Mutating a minibinder against a prophage head-stabilizing protein

The starting design is an 87-residue, four-helix minibinder, modelled with its second helix lying along the P21 prophage-derived head-stabilizing protein of Escherichia coli O6:H1.

Starting design: MSELEEYFEEVLEMAKENPDKVEEILETFMEMARDIMWEEAQEKGLSEEAFERAFERFSSYVYRRAKRFAKENGLPLSEELFRFFFS

Target: MVTVAELQALRQARLDLLTGKRVVSVQKDGRRIEYTAASLDELNRAINDAESVLGTTRCRRRPLGVRL

Computed backbone of the complex, before any changes:
């Protein structure tokens, strides 16, 4: 089961790697998973999967959609 | 909300070291912010319309700040950033 907190931790890890950290760990299902720049594709996949389960993807492309 | 603005400033400072990834960084930040604000809106019982207005205000602030940041630091902002915020 995926929670919003787990999704946000994955996104935080992505930000950390994009901003120059070499290794980031994320806790998921009581386990720690480490990501690096070399595994960024795996992290992106995990984020996409979590977004699909939680249904948040329908909102991600409308930051200003109400006015535009 | 103020925590998001404070964190956003930290994200911008860190992005200086990775200027070719600024759009990806901002995109990820905005996805995080949207879900945080949505969760708060749901807990408060706000309508989707009220949430969208609040998020639009925040998104506008982020875009304006990111443009100023890029200009001050000589960083390129591509049309992908504009499309993200205005498409």
């Amino acid at each position: 089961m995926v929670t919003v907190a787990e999704l946000q931790a994955l996104r935080q890890a992505r930000l950390d790697l994009l901003t120059g950290k070499r290794v980031v760990s994320v806790q998921k299902d009581g386990r720690r998973i480490e990501y690096t720049a070399a595994s960024l594709d795996e992290l992106n996949r995990a984020i996409n999967d979590a977004e699909s389960v939680l249904g948040t993807t329908r909102c991600r492309r409308r930051p200003l959609g109400v006015r535009l | 909300m103020s925590e998001l603005e404070e964190y956003f400033e930290e994200v911008l400072e860190m992005a200086k070291e990775n200027p070719d990834k600024v759009e990806e960084i901002l995109e990820t930040f905005m996805e995080m912010a949207r879900d945080i604000m949505w969760e708060e809106a749901q807990e408060k019982g706000l309508s989707e319309e009220a949430f969208e207005r609040a998020f639009e205000r925040f998104s506008s602030y982020v875009y304006r700040r990111a443009k100023r940041f890029a200009k001050e630091n000589g960083l390129p902002l591509s049309e992908e950033l504009f499309r993200f915020f205005f498409s």

The binder's Ile25, Thr28 and Met32 cover the target's Leu15, while its Glu24 and Asp35 form salt bridges with target Arg14 and Arg11. Nothing here is measured in a laboratory: structures and outcomes alike are computed predictions. Every mutation is in the binder, and each variant is compared with the parent sequence, the best design so far.

What does Met14His/Ile36His do, when Met14 rests on target Thr19 and Ile36 grazes target Gln8?

Prediction: The variant ranks worse. His14 still meets target Thr19, but the binder's Asn18 loses its hold there. Histidine may fit less well than the hydrophobic residues it replaces.

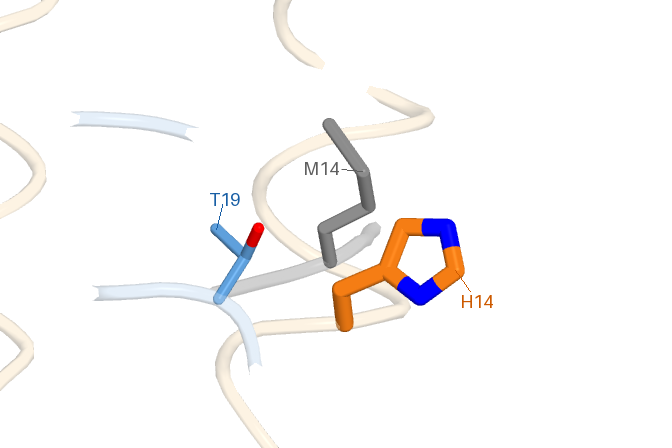
Met14His beside target Thr19, with the old side chain gray, the new one orange and target residues blue. Each close-up shows one of several predicted models, with close polar atoms joined by dashes; the discussion ignores those that don't recur across predictions.

How does Glu24Asp/Arg34Glu/Glu39Met fare, given that Glu24 pairs with target Arg14, Arg34 touches target Cys59 and Glu39 skims target Val4?

Prediction: It ranks about the same. Glu34 forms a salt bridge with target Arg62 and Met39 settles against target Val4, but Asp24 lets go of target Arg14. Gains and losses may cancel.

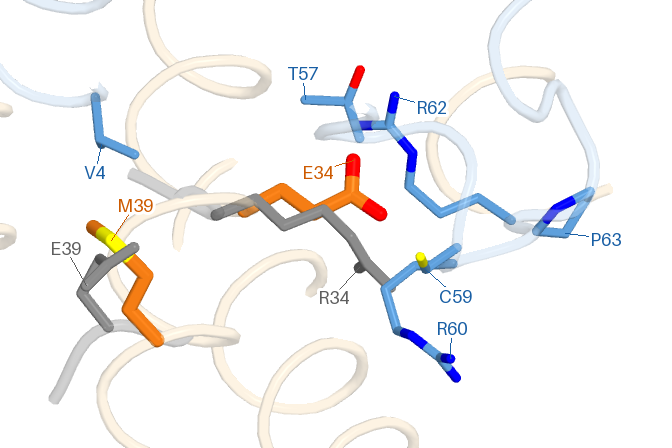
Arg34Glu and Glu39Met with target Val4, Cys59, Arg60 and Arg62.

Tyr7 hydrogen-bonds to target Gln12 and leans on target Leu15, while Glu39 and Glu56 make only faint contact. What follows from Tyr7Met/Glu39Phe/Glu56Leu?

Prediction: The ranking hardly moves. Met7 loses the tyrosine's contacts, perhaps offset by Phe39 against target Val4 and new salt bridges in a shifted pose.

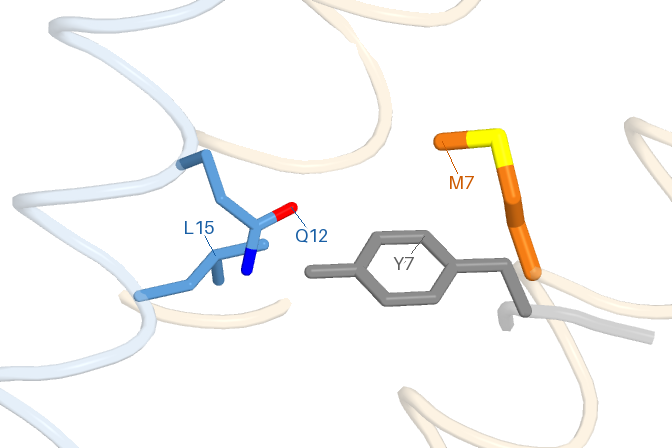
Tyr7Met with target Gln12 and Leu15.

What about Asn18Gln/Thr28Gln/Phe84Gln/Phe85Ile? Asn18 bonds to the backbone of target Thr19, Thr28 sits among target Arg11, Arg14 and Leu15, and both phenylalanines lie near target Pro63.

Prediction: This ranks far worse, and the binder cannot be reliably placed. Crowding at position 28 or loss of aromatic packing could be responsible, but there are no contacts to judge by.

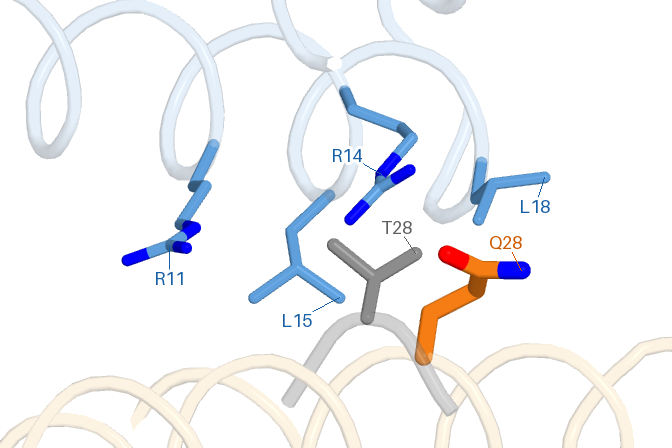
Thr28Gln with target Arg11, Arg14, Leu15 and Leu18.

Where does Glu24Asp/Glu39Met/Glu52Asp/Glu56Arg land, when only Glu24, the partner of target Arg14, has more than a glancing contact?

Prediction: It ranks level with the parent sequence. Asp24 keeps target Leu18 but loses the salt bridge, suggesting that this pairing is dispensable.

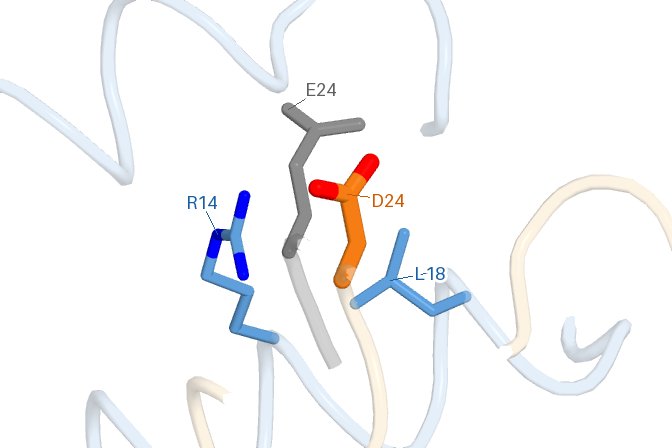
Glu24Asp with target Arg14 and Leu18.

What comes of Glu17Arg/Glu24Asp/Arg34Glu/Phe55Trp? Glu17 brushes target Thr19, Glu24 and Arg34 meet target Arg14 and Cys59, and Phe55 has no lasting partner.

Prediction: The variant ranks slightly better and becomes the parent sequence. Asp24 keeps its salt bridge here, Glu34 pairs with target Arg61, and Trp55 lies against that same arginine. An acid and a broad ring both suit arginine, which may explain the gain.

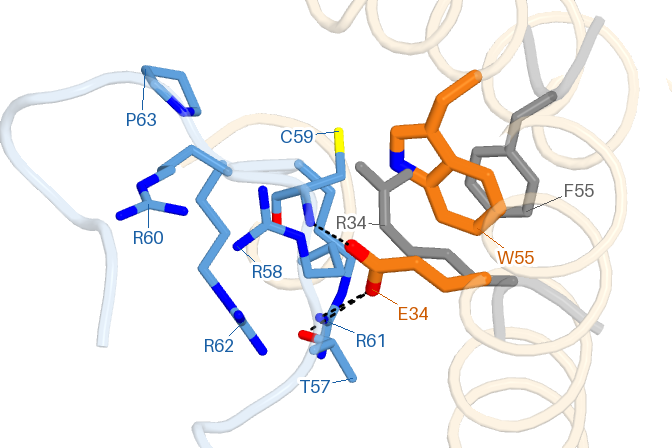
Arg34Glu and Phe55Trp with the target stretch from Thr57 to Pro63.

Asn18 now rests on target Thr19 without a hydrogen bond, and Phe86 grazes target Pro63. What does Asn18Thr/Phe86Tyr change?

Prediction: The pair ranks slightly better and is carried forward. Thr18 bonds to the backbone of target Leu18, and Ile25 regains target Thr19. Tyr86 has no stable contact, so the small hydroxyl-bearing residue in the loop seems the likelier contributor.

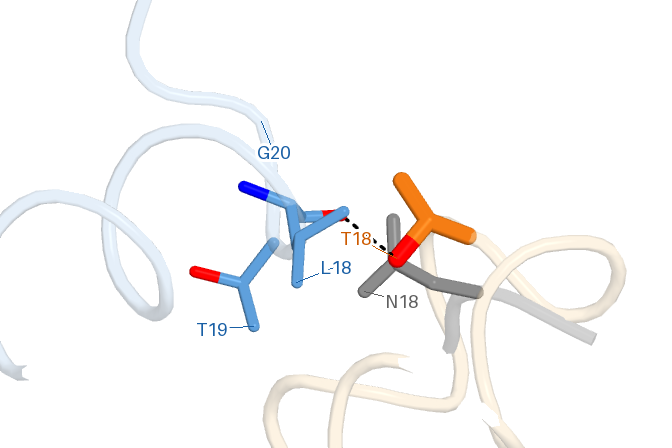
Asn18Thr with target Leu18, Thr19 and Gly20.

How does Asp35Gln/Lys67Val/Leu75Ile compare, given that Asp35 forms a salt bridge with target Arg11 and the other two lie off the interface?

Prediction: It ranks slightly better, and all three mutations are kept. Gln35 trades the salt bridge for packing against target Val4 and Gln8, and the binder's Val11 reaches target Leu15. A longer, neutral side chain may suit this spot, though the other mutations could act through the fold.

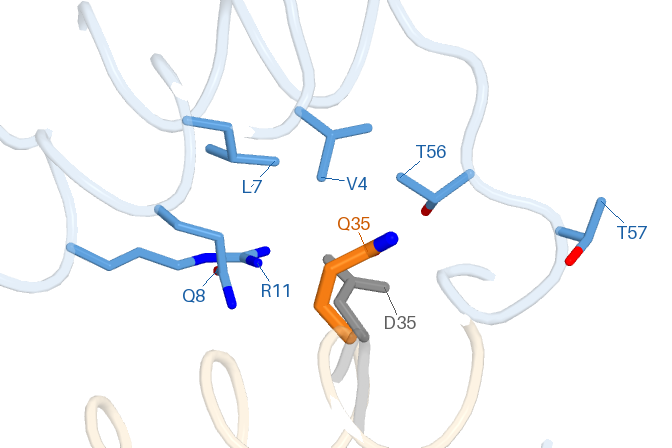
Asp35Gln with target Val4, Gln8 and Arg11.

What happens with Ile25Leu/Leu26Met/Met30Trp/Gln35Tyr? Ile25 covers target Leu15, Leu18 and Thr19, Gln35 meets target Val4 and Gln8, and the others lack regular partners.

Prediction: The variant ranks far worse, with no dependable binding arrangement. Bulky rings or altered branching may spoil the fit of the second helix, but no single mutation can be blamed.

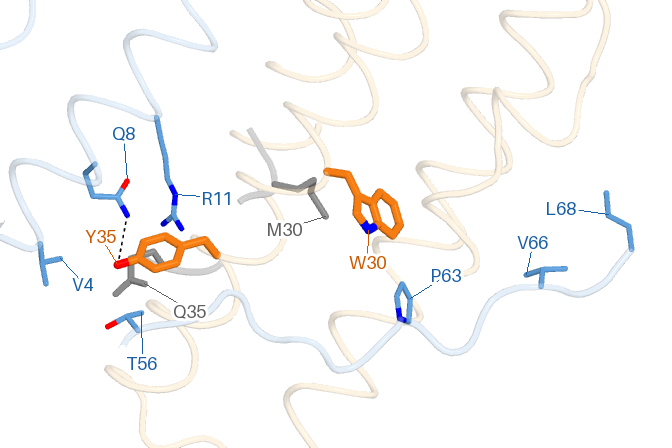
Gln35Tyr and Met30Trp with target Val4, Gln8, Arg11, Val66 and Leu68.

What does Tyr7Leu/Thr18Asn/Glu34Arg/Gln35Asp bring? Tyr7 and Thr18 bond to target Gln12 and Leu18, Glu34 is now unpaired, and Gln35 lies on target Val4 and Gln8.

Prediction: It ranks worse. Asp35 recovers the salt bridge to target Arg11, but the hydrogen bonds from positions 7 and 18 disappear. The restored charge pair apparently cannot cover these losses and that of the glutamine's packing.

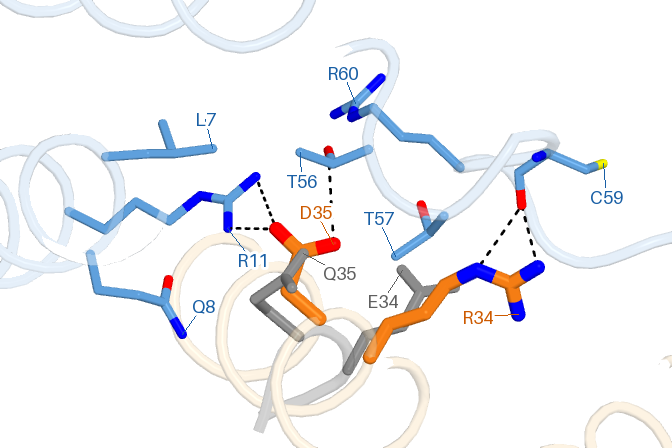
Gln35Asp and Glu34Arg with target Arg11, Thr56, Thr57, Cys59 and Arg60.

Arg17 now bonds to the backbone of target Thr19, Glu27 touches target Leu68, and Glu39 skims target Val4. How does Arg17Lys/Glu27Asp/Glu39Ala rank?

Prediction: There is little difference. Lys17 loses the bond, while Asp27 gains a backbone hydrogen bond with target Arg60 and Glu52 pairs with target Arg61, plausibly an even trade.

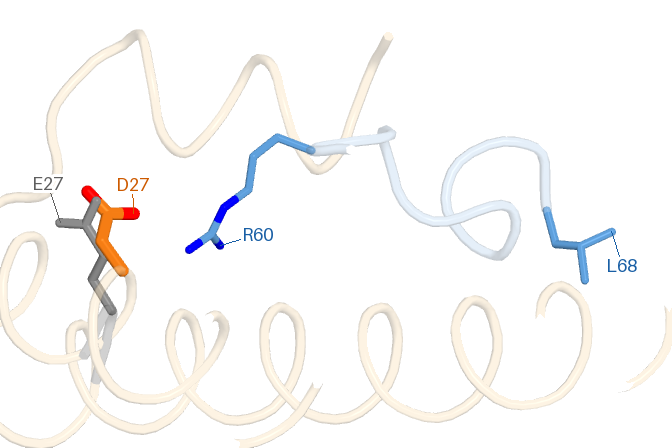
Glu27Asp with target Arg60 and Leu68.

What if Tyr7Trp/Thr18Asn replaces the residues bonded to target Gln12 and the backbone of target Leu18?

Prediction: The variant ranks much like its parent. Trp7 makes only slight contact, but Asn18 finds the backbone of target Thr19. One backbone bond may stand in for the other, and Tyr7 seems replaceable.

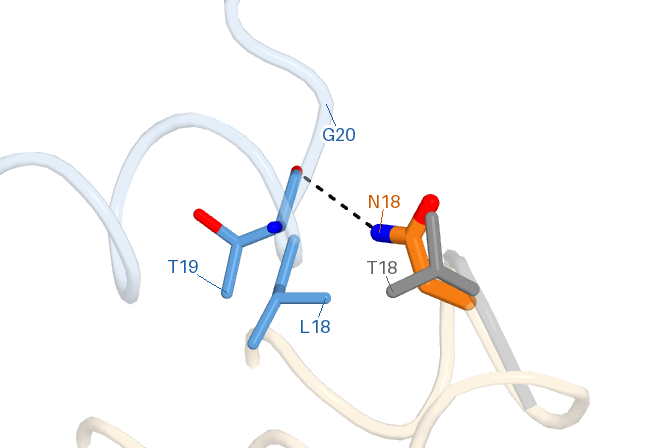
Thr18Asn with target Leu18, Thr19 and Gly20.

Neither Glu56 nor Ser87 keeps hold of the target. What does Glu56Lys/Ser87Gln do?

Prediction: It ranks slightly better and takes over as the parent sequence. Neither new residue has a consistent partner, so the contacts do not explain the gain.

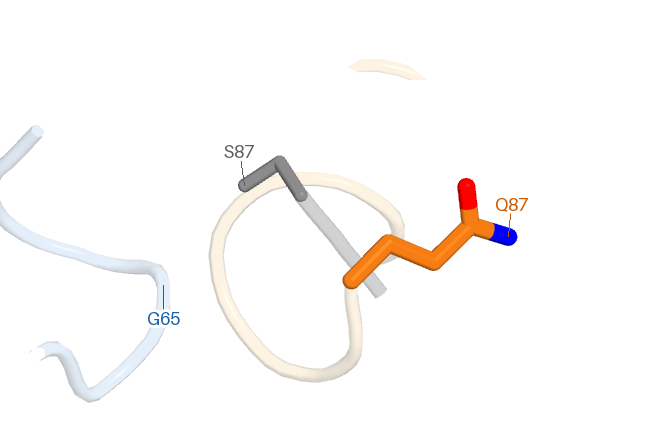
Ser87Gln with target Gly65.

How does Thr18Gln/Phe29Trp/Gln35Asn/Phe84Trp fare? Thr18 bonds to target Leu18, Phe29 brushes target Leu15, Gln35 spans target Val4 and Gln8, and Phe84 is now off the interface.

Prediction: The combination ranks worse. Trp29 meets target Leu15 and Trp84 lies against target Arg62, Val66 and Arg67. However, positions 17 and 18 lose their bonds to the target backbone and Asn35 misses target Val4, which may outweigh the added packing.

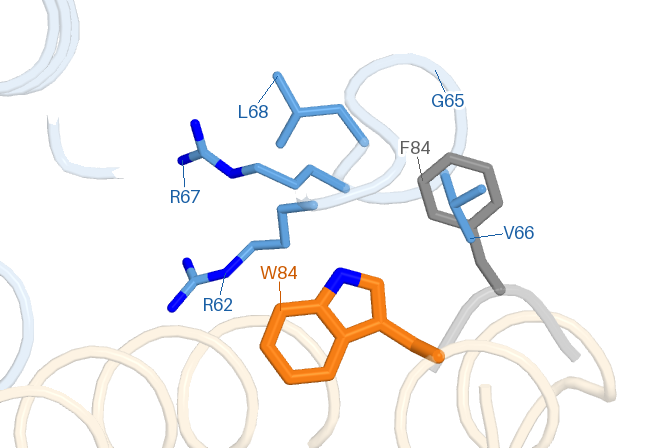
Phe84Trp with target Arg62, Val66 and Arg67.

What results from Glu52Asp/Tyr86Phe, at two positions without persistent target contact?

Prediction: The ranking is essentially unchanged. Both residues stay off the interface. The shifted pose brings binder acids to target Arg67 but costs Arg17 its hydrogen bond, apparently with no net benefit.

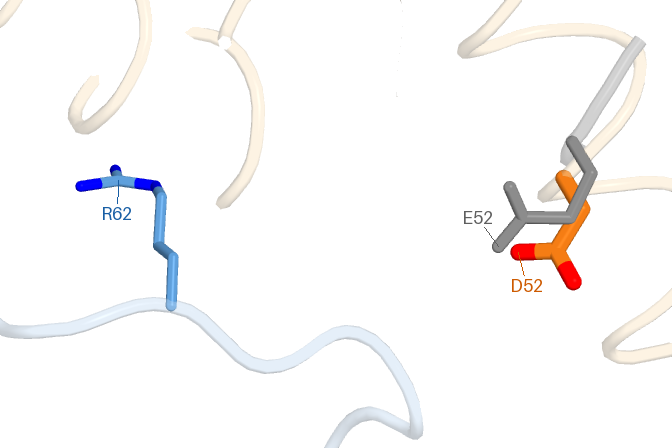
Glu52Asp with target Arg62.

What about Thr28Glu/Glu31Lys/Gln35Val/Phe85Met? Thr28 hydrogen-bonds to target Arg14, Glu31 pairs with target Arg11 close to target Glu51, Gln35 touches target Val4 and Gln8, and Phe85 has no firm contact.

Prediction: This variant ranks worse. Glu28 forms salt bridges with both arginines, but Lys31 cannot pair with target Arg11 and sits near the like charge of target Arg67. That reversal, along with Val35 leaving target Val4, may account for the drop.

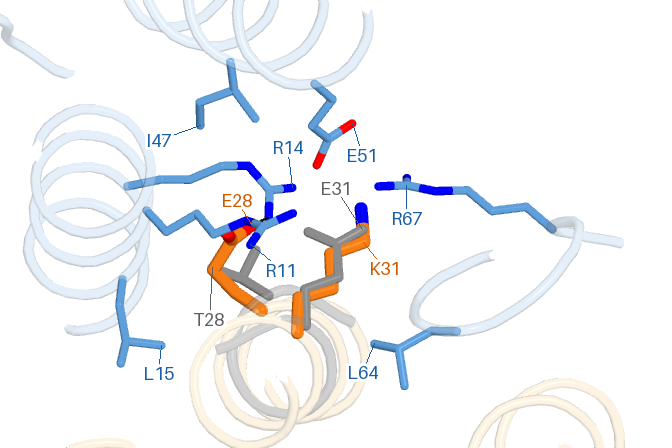
Glu31Lys and Thr28Glu with target Arg11, Arg14, Glu51 and Arg67.

Thr28 and Glu31 both press against target Arg11. Where does Thr28Tyr/Glu31His leave the design?

Prediction: It ranks far worse, and no trustworthy pose emerges. Tyrosine is probably too large for the threonine's site, and histidine lacks the negative charge that complements the arginine.

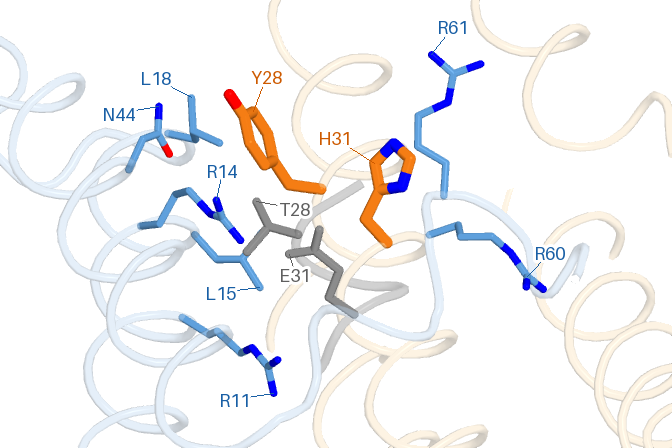
Thr28Tyr and Glu31His with target Arg11, Arg14, Leu15 and Leu18.

What does Thr18Asn/Glu31Gln/Gln35Asp do, when Thr18 bonds to target Leu18, Glu31 pairs with target Arg11, and Gln35 rests on target Val4 and Gln8?

Prediction: The variant ranks far worse. Gln31 still touches target Arg11, while Asp35 forms salt bridges with target Arg11 and Arg58. The acid may be better placed at position 31 than at 35, though the contacts do not explain so large a fall.

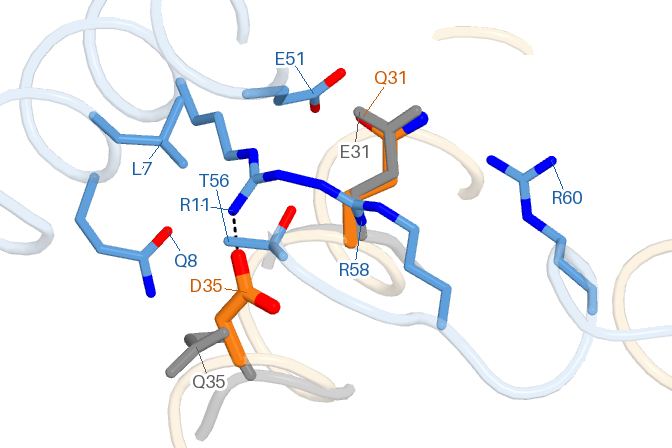
Glu31Gln and Gln35Asp with target Gln8, Arg11 and Arg58.

The best design overall is the parent sequence produced by Glu56Lys/Ser87Gln, which also carries Glu17Arg/Glu24Asp/Arg34Glu/Phe55Trp, Asn18Thr/Phe86Tyr and Asp35Gln/Lys67Val/Leu75Ile. After these four slight gains it ranks far better than the start, with a moderately confident predicted interface.

Final design: MSELEEYFEEVLEMAKRTPDKVEDILETFMEMAEQIMWEEAQEKGLSEEAFERAWKRFSSYVYRRAVRFAKENGIPLSEELFRFFYQ

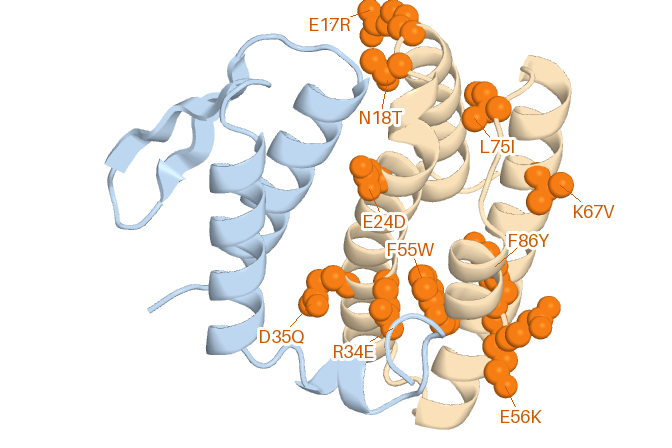
The final complex, with the target pale blue, the binder pale orange and side chains that differ from the start as orange spheres.

What does this target want from a binder? The predictions favor a helix that covers target Leu15 and Leu18 with a hydrophobic residue such as Ile25 and lays Met32 against target Arg11 and Gln12. Along it, they favor a small polar Thr28 by target Arg14, an acidic Glu31 for target Arg11, and a neutral Gln35 long enough to reach target Val4. Every variant that replaces Thr28, Glu31 or Gln35 ranks worse, although none changes one of them alone. At the edge, the predictions favor a short polar residue at binder position 18 that bonds to the target backbone, while positions 7, 24 and 39 are more forgiving.

They argue against bulky rings at binder positions 28 and 35, against removing the negative charge at 31, and against giving up these central contacts for extra salt bridges or packing along the target's arginine-rich tail.